The starting design was an antibody Fv set against a VRR-NUC domain-containing protein from Treponema primitia.

Target sequence: MSNTPESKVLRACLKFLEDMGFYAWRNGVGAIQIRPGQFYRFGKPGSSDILGVLPGGKVLAVECKADKGRLSDIQKEFLKAVESLGGVVVVARSTKDIEKILCERGYLKTGILNFGE

Starting design: VH: EVQLQESGPSLVKPSQTLSLTCSVTGDSITSDSWSWIRKFPGNKLEYMGYISKSGSTYYHPSLKSRISITRDTSKNQHYLQLSSVTTEDTATYYCANKSGEYWGEGTLVTVSA VL: DIVLTQSPATLSVTPGDSVSLSCRASQSVDLYLHWYQQKSHESPRLLIKYAKVSVSGIPSRFSGSGSGTDFTLSINSVETEDFGMYFCQQIDELPPTFGGGTKLEIK

Predicted structure:
């Protein structure tokens, strides 16, 4: 696992989700060379760095980005597809982004609860 | 960078209303919830209440009859009013955001005749 | 209201020692417990949220553990800047409540 800014965000986000008891995992997308000029491709292109399942069976998709990283069109399409089917999506530049959406959707309490008013 | 600063009188007479302002810079006050916390002599902390993103309020039950938390979004400020104060309300008053990541410097308010 | 009992009230240590501070809740608060540090003449500083989640900018020597009613803040190799007050806060039920604090002081 590399030490790029994005990989650091990915590791922190996955650790946060696991520490809080969410069912989540690193989603791999790429290619490996099996011999000169020949590659095995795996994963769905554009799919998010972290996938999970929230209570009630809803998909969680987390696209991890460094501070100034941008979404590619295929990444946007994946997030839109998940969201349109009732999943929870987030572009995370830190664990705060995941914490915020999970609190807003009722999967985490915050330090100060908004009572449904 | 979000910053909070309390302001208001440092001395209030018994039976008067304590009024404090929390000025917020670096973010809009409508993007978070904002709390008032006080620390009594002897290092006891008491959560007083909050105002939410939508403007709804929560007050500690022991204070509910005399506390009011309001905001002015055009000034990016929120306010604490505590009526009918006694010497037992002498404390350092802090404002903070919802998560507790950002706190003001605190302001000591003494209630004395 | 949920009562949080912190122990010991005072902990005297030499820099370089590793220490543990206890917070016990009168009923389960699940993972909804935060730890704060407050040095003299400063505002509270959030160290750990949700019992064990590190806060950005906090030294890695600070860690949290526990769930339910028993929680621990651990400081591995105390440094001179660590002396001061430590408070736990539960955020599981309104009103949020704080523990009475542990004073970490130099021996």
């Amino acid at each position: 696992m590399s030490n790029t800014p994005e990989s650091k965000v990915l590791r922190a986000c996955l650790k946060f989700l696991e520490d809080m008891g969410f069912y989540a995992w690193r989603n791999g997308v790429g290619a490996i060379q099996i011999r000169p000029g020949q590659f095995y491709r795996f994963g769905k292109p554009g799919s998010s760095d972290i996938l999970g399942v929230l209570p009630g069976g809803k998909v969680l998709a987390v696209e991890c980005k460094a501070d100034k990283g941008r979404l590619s069109d295929i990444q946007k399409e994946f997030l839109k597809a998940v969201e349109s089917l009732g999943g929870v999506v987030v572009v995370a530049r830190s664990t705060k982004d995941i914490e915020k959406i999970l609190c807003e959707r009722g999967y985490l309490k915050t330090g100060i609860l908004n009572f449904g008013e | 960078e979000v910053q909070l600063q309390e302001s208001g009188p440092s001395l209030v007479k018994p039976s008067q209303t304590l009024s404090l302002t929390c000025s917020v810079t670096g973010d809009s006050i409508t993007s978070d919830s904002w709390s008032w916390i006080r620390k009594f002599p002897g290092n006891k902390l008491e959560y007083m209440g909050y105002i939410s993103k939508s403007g709804s309020t929560y007050y500690h039950p022991s204070l509910k009859s005399r506390i009011s938390i309001t905001r002015d979004t055009s000034k990016n400020q929120h306010y604490l009013q505590l009526s009918s104060v006694t010497t037992e309300d002498t404390a350092t008053y802090y404002c903070a955001n919802k998560s507790g990541e950002y706190w003001g410097e605190g302001t000591l308010v003494t209630v004395s005749a | 209201d949920i009562v949080l009992t912190q122990s010991p009230a005072t902990l005297s240590v030499t820099p370089g020692d590793s220490v543990s501070l206890s917070c016990r809740a009168s009923q389960s608060v699940d993972l909804y417990l935060h730890w704060y540090q407050q040095k003299s003449h400063e505002s509270p500083r959030l160290l750990i949220k949700y019992a064990k989640v590190s806060v950005s900018g906090i030294p890695s020597r600070f860690s949290g553990s526990g769930s339910g009613t028993d929680f621990t803040l651990s400081i591995n190799s105390v440094e001179t800047e660590d002396f001061g007050m430590y408070f736990c806060q539960q955020i599981d039920e309104l009103p949020p409540t704080f523990g009475g604090g542990t004073k970490l002081e130099i021996k």

Binder residues are labelled VH or VL and numbered sequentially along each chain, not by an antibody scheme; unlabelled residues are the target's. All structures and binding outcomes here came from computation, and none was measured.

The Fv sat across two helices and a loop near the target's C-terminus. VL Tyr50 lay against Phe16, Met20, Glu99 and Lys109, with VL Lys49 forming a salt bridge to Glu99. VL Tyr32 and VL Asp92 held Lys109, while VH Tyr47, VH Tyr50 and VH Lys98 gathered around Ile112. This design served as the first lead.

## Step 1: VH 52 and 98, VL 50

The variant with VH p.Ser52Val, VH p.Lys98Phe and VL p.Tyr50Thr was predicted to bind far less avidly than the current lead. No reliable pose emerged. VL Tyr50 had touched four target residues and hydrogen-bonded to Glu99 and the Lys109 backbone. Threonine may have been too short to cover that partly hydrophobic patch, though the VH mutations could also have been responsible.

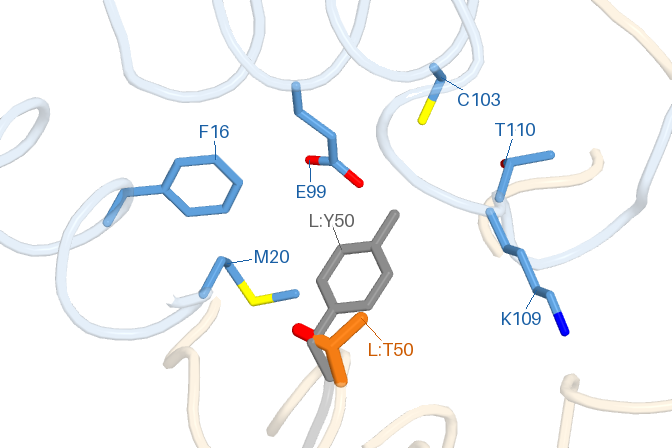
VL p.Tyr50Thr overlaid on the earlier pose near Phe16, Met20, Glu99 and Lys109, with the old side chain gray, the new one orange and target residues blue. Dashes in these pictures mark polar contacts in a single prediction; the discussion ignores those that don't recur across predictions.

## Step 2: VH 56 and 99

VH p.Ser56Lys with VH p.Ser99Asp probably made no difference to predicted binding. VH 56 only grazed Glu117, before and after. VH Asp99 gained a hydrogen bond to Thr110 that serine had lacked, but brought a negative charge near Glu99, and the two effects may have cancelled. Neither mutation was kept.

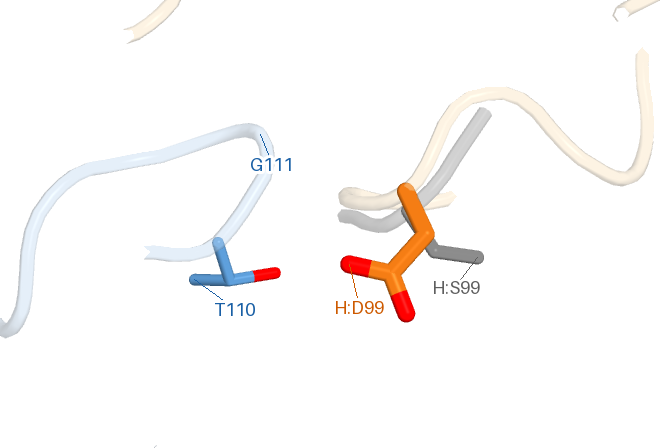
VH p.Ser99Asp with Thr110 and Gly111.

## Step 3: VH 52 and 102, VL 32

The complex bearing VH p.Ser52Leu, VH p.Tyr102Trp and VL p.Tyr32Arg was modelled as far looser than with the current lead, and its pose was uncertain. The two VH residues had made little contact, whereas VL Tyr32 had packed against Lys109 and hydrogen-bonded to its backbone. A flexible, positive arginine was plausibly a poor neighbour for that lysine.

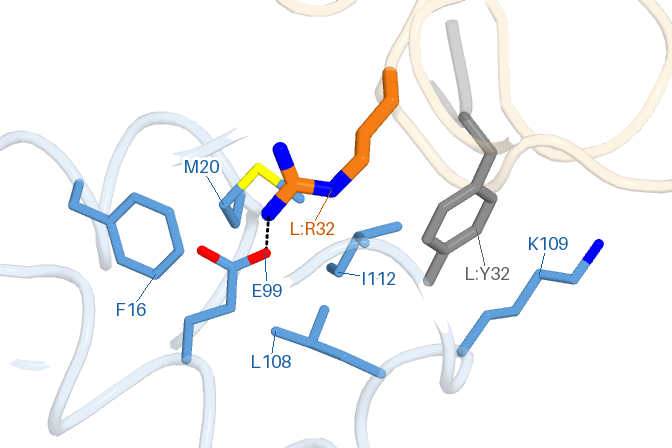
VL p.Tyr32Arg with Met20, Leu108 and Lys109.

## Step 4: VH 33, 52 and 98, VL 92

Once the binder acquired VH p.Ser33Glu, VH p.Ser52Asp, VH p.Lys98Gly and VL p.Asp92Asn, the complex was expected to be about as stable as before. Glycine gave up the lysine's packing against Thr110 and Ile112, and VL Asn92 traded a salt bridge to Lys109 for a hydrogen bond. Possibly in compensation, VH Glu33 reached Leu113 and VH Tyr50 bonded to the Ile112 backbone. VH 52 still had no steady partner. The lead was unchanged.

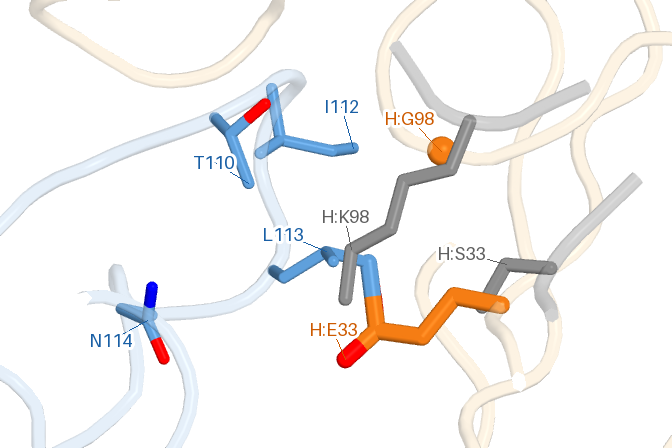
VH p.Lys98Gly and VH p.Ser33Glu with Thr110, Ile112 and Leu113.

## Step 5: VH 50, VL 32 and 49

Predicted affinity following VH p.Tyr50Met, VL p.Tyr32Ala and VL p.Lys49Asn fell sharply relative to the current lead. The original residues had engaged Ile112, Lys109 and Glu99, respectively. Alanine has no ring to lay against Lys109 and asparagine cannot form a salt bridge, but without a dependable pose the loss could not be apportioned.

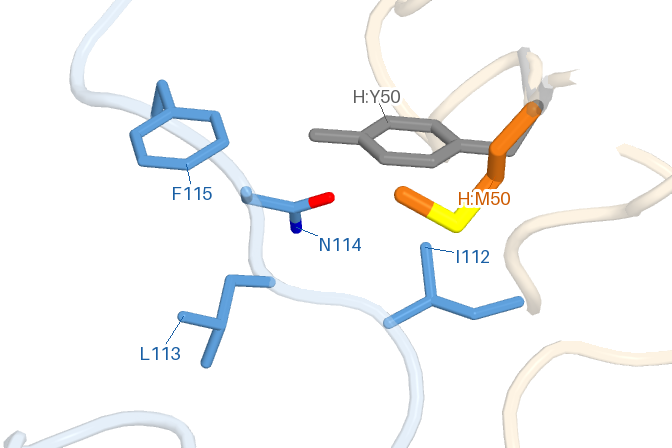
VH p.Tyr50Met overlaid on the earlier pose near Ile112, Leu113 and Phe115.

## Step 6: VH 54, VL 32

The VH p.Ser54Tyr, VL p.Tyr32Thr variant was predicted to bind much less avidly than the current lead, with no settled placement. VH Ser54 had merely brushed Glu117, making VL 32 the likelier cause. Threonine has a hydroxyl too, but probably held it too close to its own backbone to reach that of Lys109.

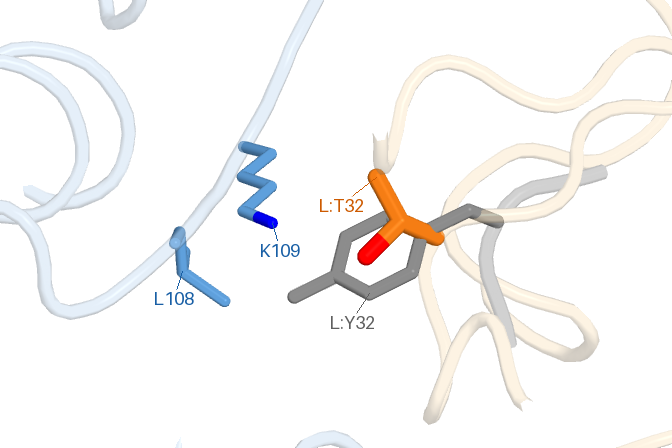
VL p.Tyr32Thr with Leu108 and Lys109.

## Step 7: VL 31 and 32

VL p.Leu31Ile with VL p.Tyr32Phe greatly impaired predicted binding. Both changes were conservative, yet the pose became unreliable. Isoleucine preserved the hydrophobic character that had suited Met20. Phenylalanine kept the ring but lacked the hydroxyl, which suggested that the hydrogen bond to the Lys109 backbone mattered in this lead.

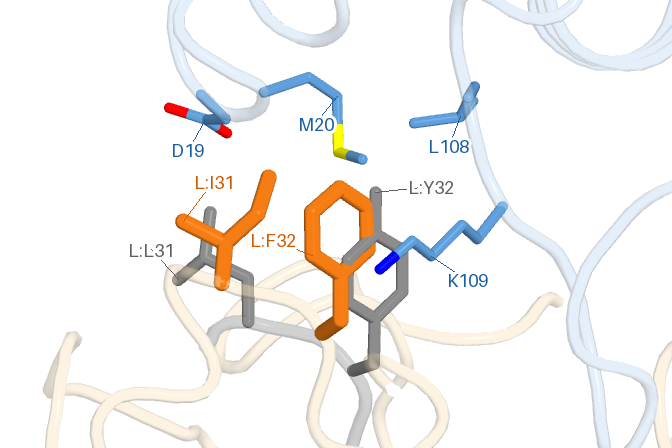
VL p.Tyr32Phe and VL p.Leu31Ile with Asp19, Met20 and Lys109.

## Step 8: VH 33, VL 32

The complex bearing VH p.Ser33Ala and VL p.Tyr32Trp was modelled as looser than with the current lead, again without a trustworthy pose. VH Ser33 had no steady contact to lose. Tryptophan can both pack and donate a hydrogen bond, but its bulk and geometry may have fitted Lys109 less well than tyrosine's.

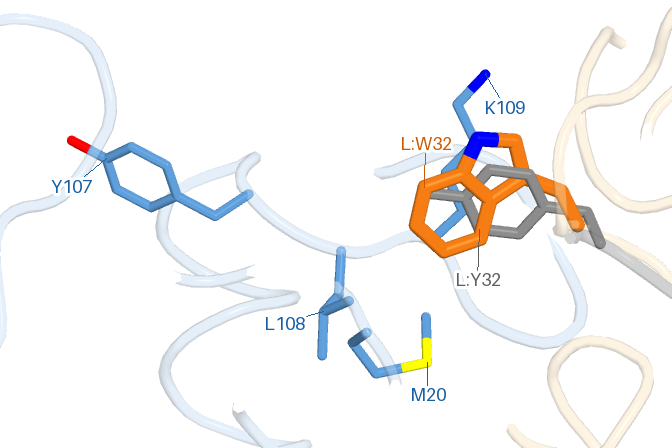
VL p.Tyr32Trp with Tyr107, Leu108 and Lys109.

## Step 9: VH 98, VL 31, 92 and 94

With VH p.Lys98Gly, VL p.Leu31Asn, VL p.Asp92Asn and VL p.Leu94Asn, the complex was expected to remain about as stable. The two leucines' packing against Met20 and Phe115 disappeared, as did that of VH 98 and VH Tyr47 against Ile112. VL Asn92 hydrogen-bonded to Lys109 in place of the salt bridge, and VL Lys49 added packing against Glu99. The contacts did not explain why so many losses were tolerated. The variant was set aside.

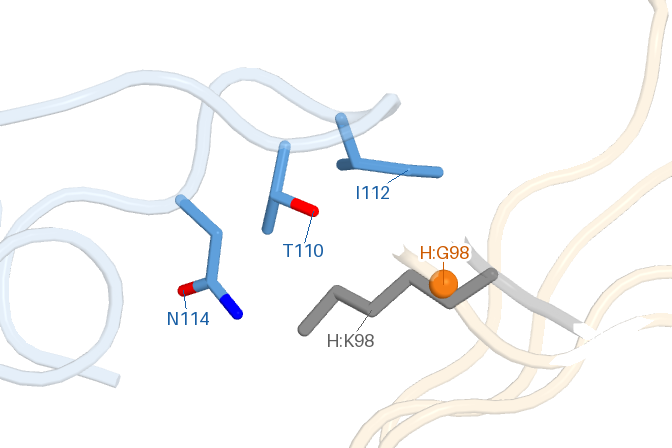
VH p.Lys98Gly with Thr110, Ile112 and Asn114.

## Step 10: VL 50 and 94

Computed affinity following VL p.Tyr50Ala and VL p.Leu94Gly decreased from that of the current lead, and no clear pose remained. Both mutations stripped away side chains that had covered hydrophobic surface: Phe16 and Met20 for the first, Phe115 for the second. Since VL 94 had tolerated asparagine, the gap at VL 50 seemed the stronger suspect.

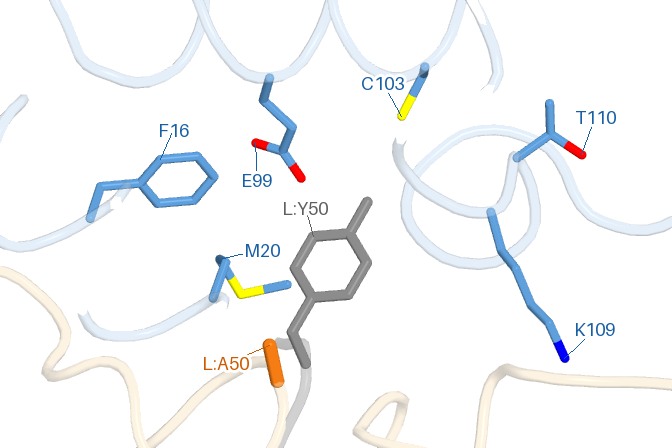
VL p.Tyr50Ala with Phe16, Met20, Glu99 and Lys109.

## Step 11: VL 49 and 94

The VL p.Lys49Phe, VL p.Leu94Tyr variant was predicted to bind far less avidly than the current lead and could not be placed with confidence. Phenylalanine offered Glu99 no countercharge, a plausible cause. The effect of exchanging leucine for tyrosine beside Phe115 could not be separated from it.

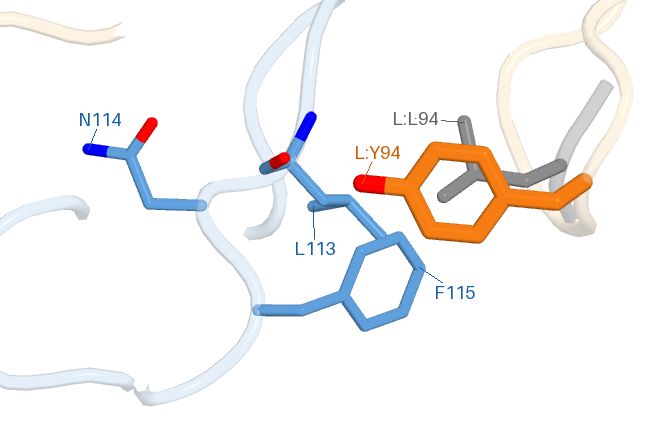
VL p.Leu94Tyr overlaid on the earlier pose near Leu113, Asn114 and Phe115.

## Step 12: VL 49 and 94 again

VL p.Lys49His with VL p.Leu94Glu severely impaired predicted binding and left the pose unresolved. Histidine, shorter than lysine and mostly neutral, was probably a weak partner for Glu99. Glutamate also put a charge where leucine had met the nonpolar Phe115.

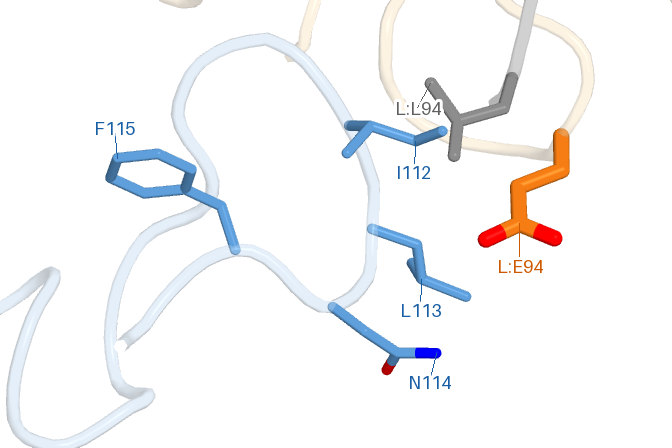
VL p.Leu94Glu with Ile112, Leu113 and Phe115.

## Step 13: VH 50, 53 and 99

The complex bearing VH p.Tyr50Ile, VH p.Lys53His and VH p.Ser99Asp was modelled as tighter than with the current lead. VH Ile50 kept the contact with Ile112 and added Phe115, which now also met VH Ser52 and VH Tyr58. The compact, branched side chain may have let the target's hydrophobic tail settle closer. This apparently outweighed losing the VH Lys53 salt bridge to Glu104 and placing VH Asp99 near the like charge of Glu99. All three mutations were carried forward.

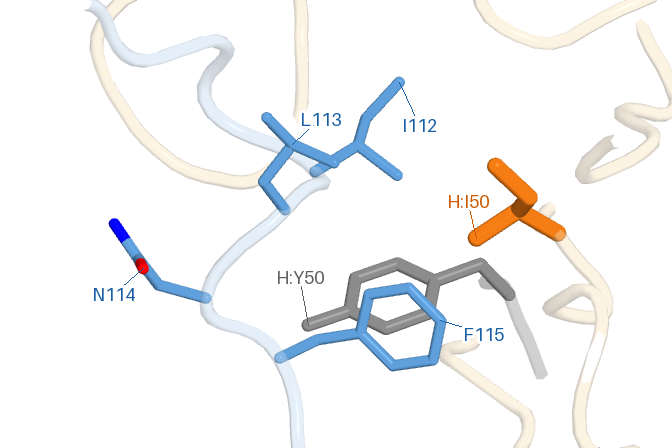
VH p.Tyr50Ile with Ile112, Leu113 and Phe115.

## Step 14: VH 98, VL 50

After the binder acquired VH p.Lys98Asn and VL p.Tyr50Leu, the complex was expected to be more stable. Where lysine had packed against Ile112, VH Asn98 hydrogen-bonded to its backbone and touched Gly111. VL Leu50 relinquished Phe16 and Glu99 but kept Met20 and gained Thr110, which also met VH Asp99 and VL His34. The unfavorable approach of VH Asp99 to Glu99 vanished, as did a salt bridge from VH Glu101 to Lys96.

Leucine may have been large enough to cover Met20, unlike threonine or alanine, while leaving room for the loop around Thr110. The pair joined the current lead.

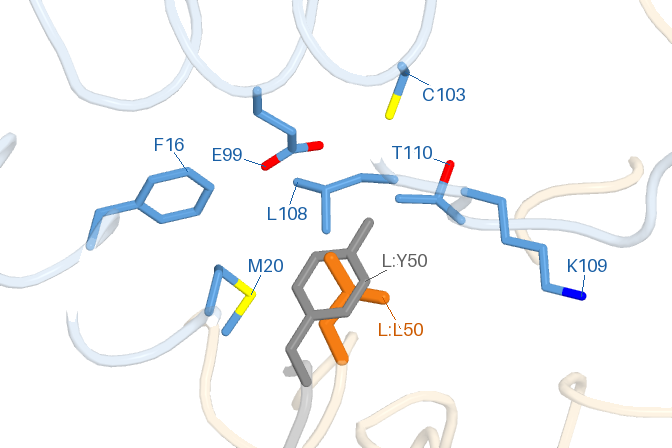
VL p.Tyr50Leu with Met20, Glu99, Leu108 and Thr110.

## Step 15: VH 32 and 50, VL 50

Predicted affinity following VH p.Asp32Asn, VH p.Ile50Tyr and VL p.Leu50Tyr dropped steeply against the current lead. VH 32 made no steady contact in either form. With both tyrosines restored, the pose shifted: VL Tyr50 regained its hydrogen bonds, but packing against Phe115 and Thr110 was lost and VH Asp99 again approached Glu99. Those bonds seemed a poor exchange for a close fit to the loop.

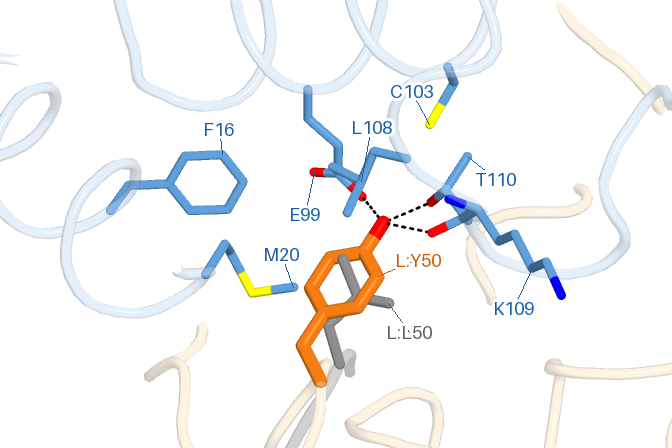
VL p.Leu50Tyr with Phe16, Met20, Glu99 and Thr110.

## Step 16: VH 56, VL 31, 92 and 94

The variant with VH p.Ser56Lys, VL p.Leu31Ile, VL p.Asp92Lys and VL p.Leu94Phe was predicted to bind more avidly than the current lead. VL Ile31 and VL Phe94 maintained packing against Met20 and Ile112, respectively. VL Lys92 lost a backbone hydrogen bond to Lys109, and VH Lys56 had no steady contact.

The target's tail rearranged, so that Leu113 replaced Phe115 against VH Ile50 and VH Tyr58, and VH Ser52 bonded to the Glu117 backbone. This may have supplied the gain, though no single mutation could be credited. All four were kept.

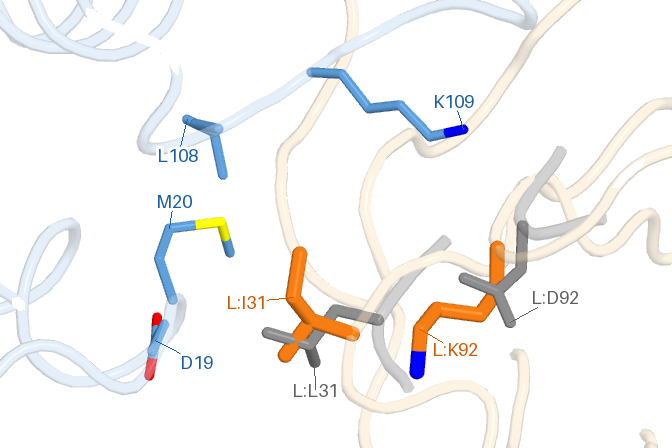
VL p.Leu31Ile and VL p.Asp92Lys with Asp19, Met20 and Lys109.

## Step 17: VL 52, 56 and 91

VL p.Lys52Arg, VL p.Ser56Lys and VL p.Ile91Thr together impaired predicted binding. Arginine preserved the salt bridge to Asp19, and VL 56 lost only a glancing contact with Lys96. The smaller, more polar VL Thr91 no longer packed against Lys109 or Thr110, and VL His34 and VL Leu50 also let go of Thr110. A weaker hold on that residue was the likely cause, and the lead stood.

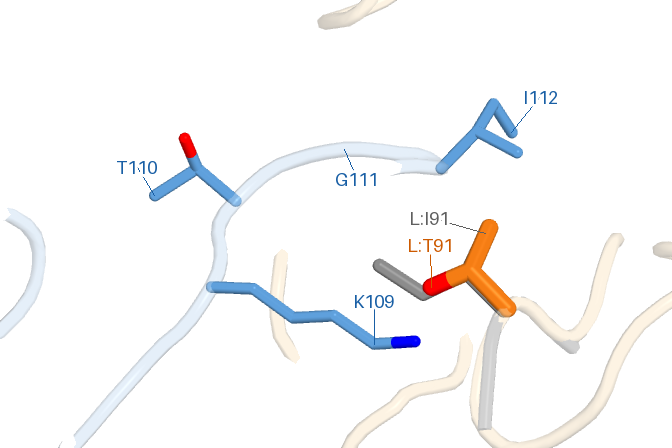
VL p.Ile91Thr with Lys109, Thr110, Gly111 and Ile112.

## Step 18: VH 50, VL 50

The complex bearing VH p.Ile50Tyr and VL p.Leu50Tyr was modelled as far looser than with the current lead. The pose shifted again. VL Tyr50 bonded to Glu99 but left Leu108 and Thr110, while VH Tyr50 and VH Tyr58 lost Leu113. Despite a restored salt bridge to Lys96, the two rings apparently suited the loop less well than the aliphatic pair. Their separate effects remained unknown.

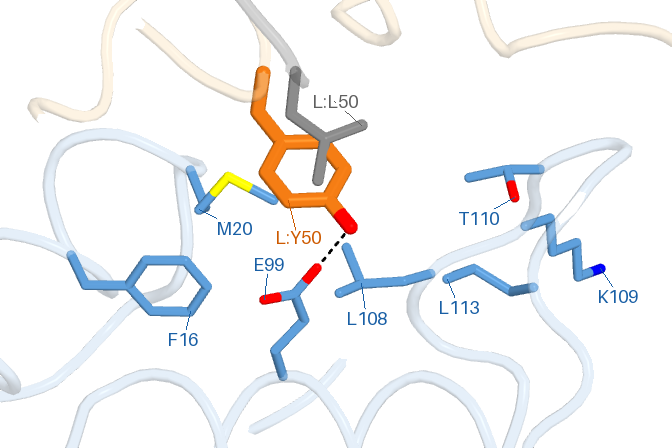
VL p.Leu50Tyr with Met20, Glu99, Leu108 and Thr110.

## The final design

The best design came from step 16 and combined the mutations of steps 13, 14 and 16. It had a confidently modelled interface and was predicted to bind far better than the start.

Final design: VH: EVQLQESGPSLVKPSQTLSLTCSVTGDSITSDSWSWIRKFPGNKLEYMGIISHSGKTYYHPSLKSRISITRDTSKNQHYLQLSSVTTEDTATYYCANNDGEYWGEGTLVTVSA VL: DIVLTQSPATLSVTPGDSVSLSCRASQSVDIYLHWYQQKSHESPRLLIKLAKVSVSGIPSRFSGSGSGTDFTLSINSVETEDFGMYFCQQIKEFPPTFGGGTKLEIK

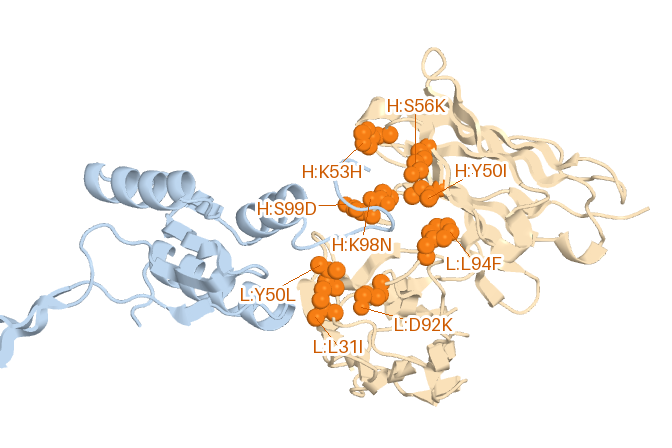
The whole final complex, with the target pale blue, the binder pale orange and side chains that differ from the start as orange spheres.

The predictions favored a close fit along the target loop from Leu108 to Leu113. Branched aliphatic side chains suited VH 50, against Ile112 and Leu113, and VL 50, against Met20, Leu108 and Thr110. VL Ile91 ran along the loop, while VH Tyr47, VL Phe94 and VL Pro96 enclosed Ile112. Polar VH Asn98, VH Asp99 and VL His34 hydrogen-bonded to the loop's backbone.

On the helices, the models favored hydrophobic cover for Phe16 and Met20 and positive charges at VL 49 and VL 52, facing Glu99 and Asp19. Salt bridges to Lys96 and Glu104 appeared dispensable.

Every variant replacing VL Tyr32 or VL Lys49 fared worse, although always alongside other mutations, so both seemed best left alone. The predictions also argued against very small residues at VL 50, threonine at VL 91, and restoring tyrosine at both VH 50 and VL 50.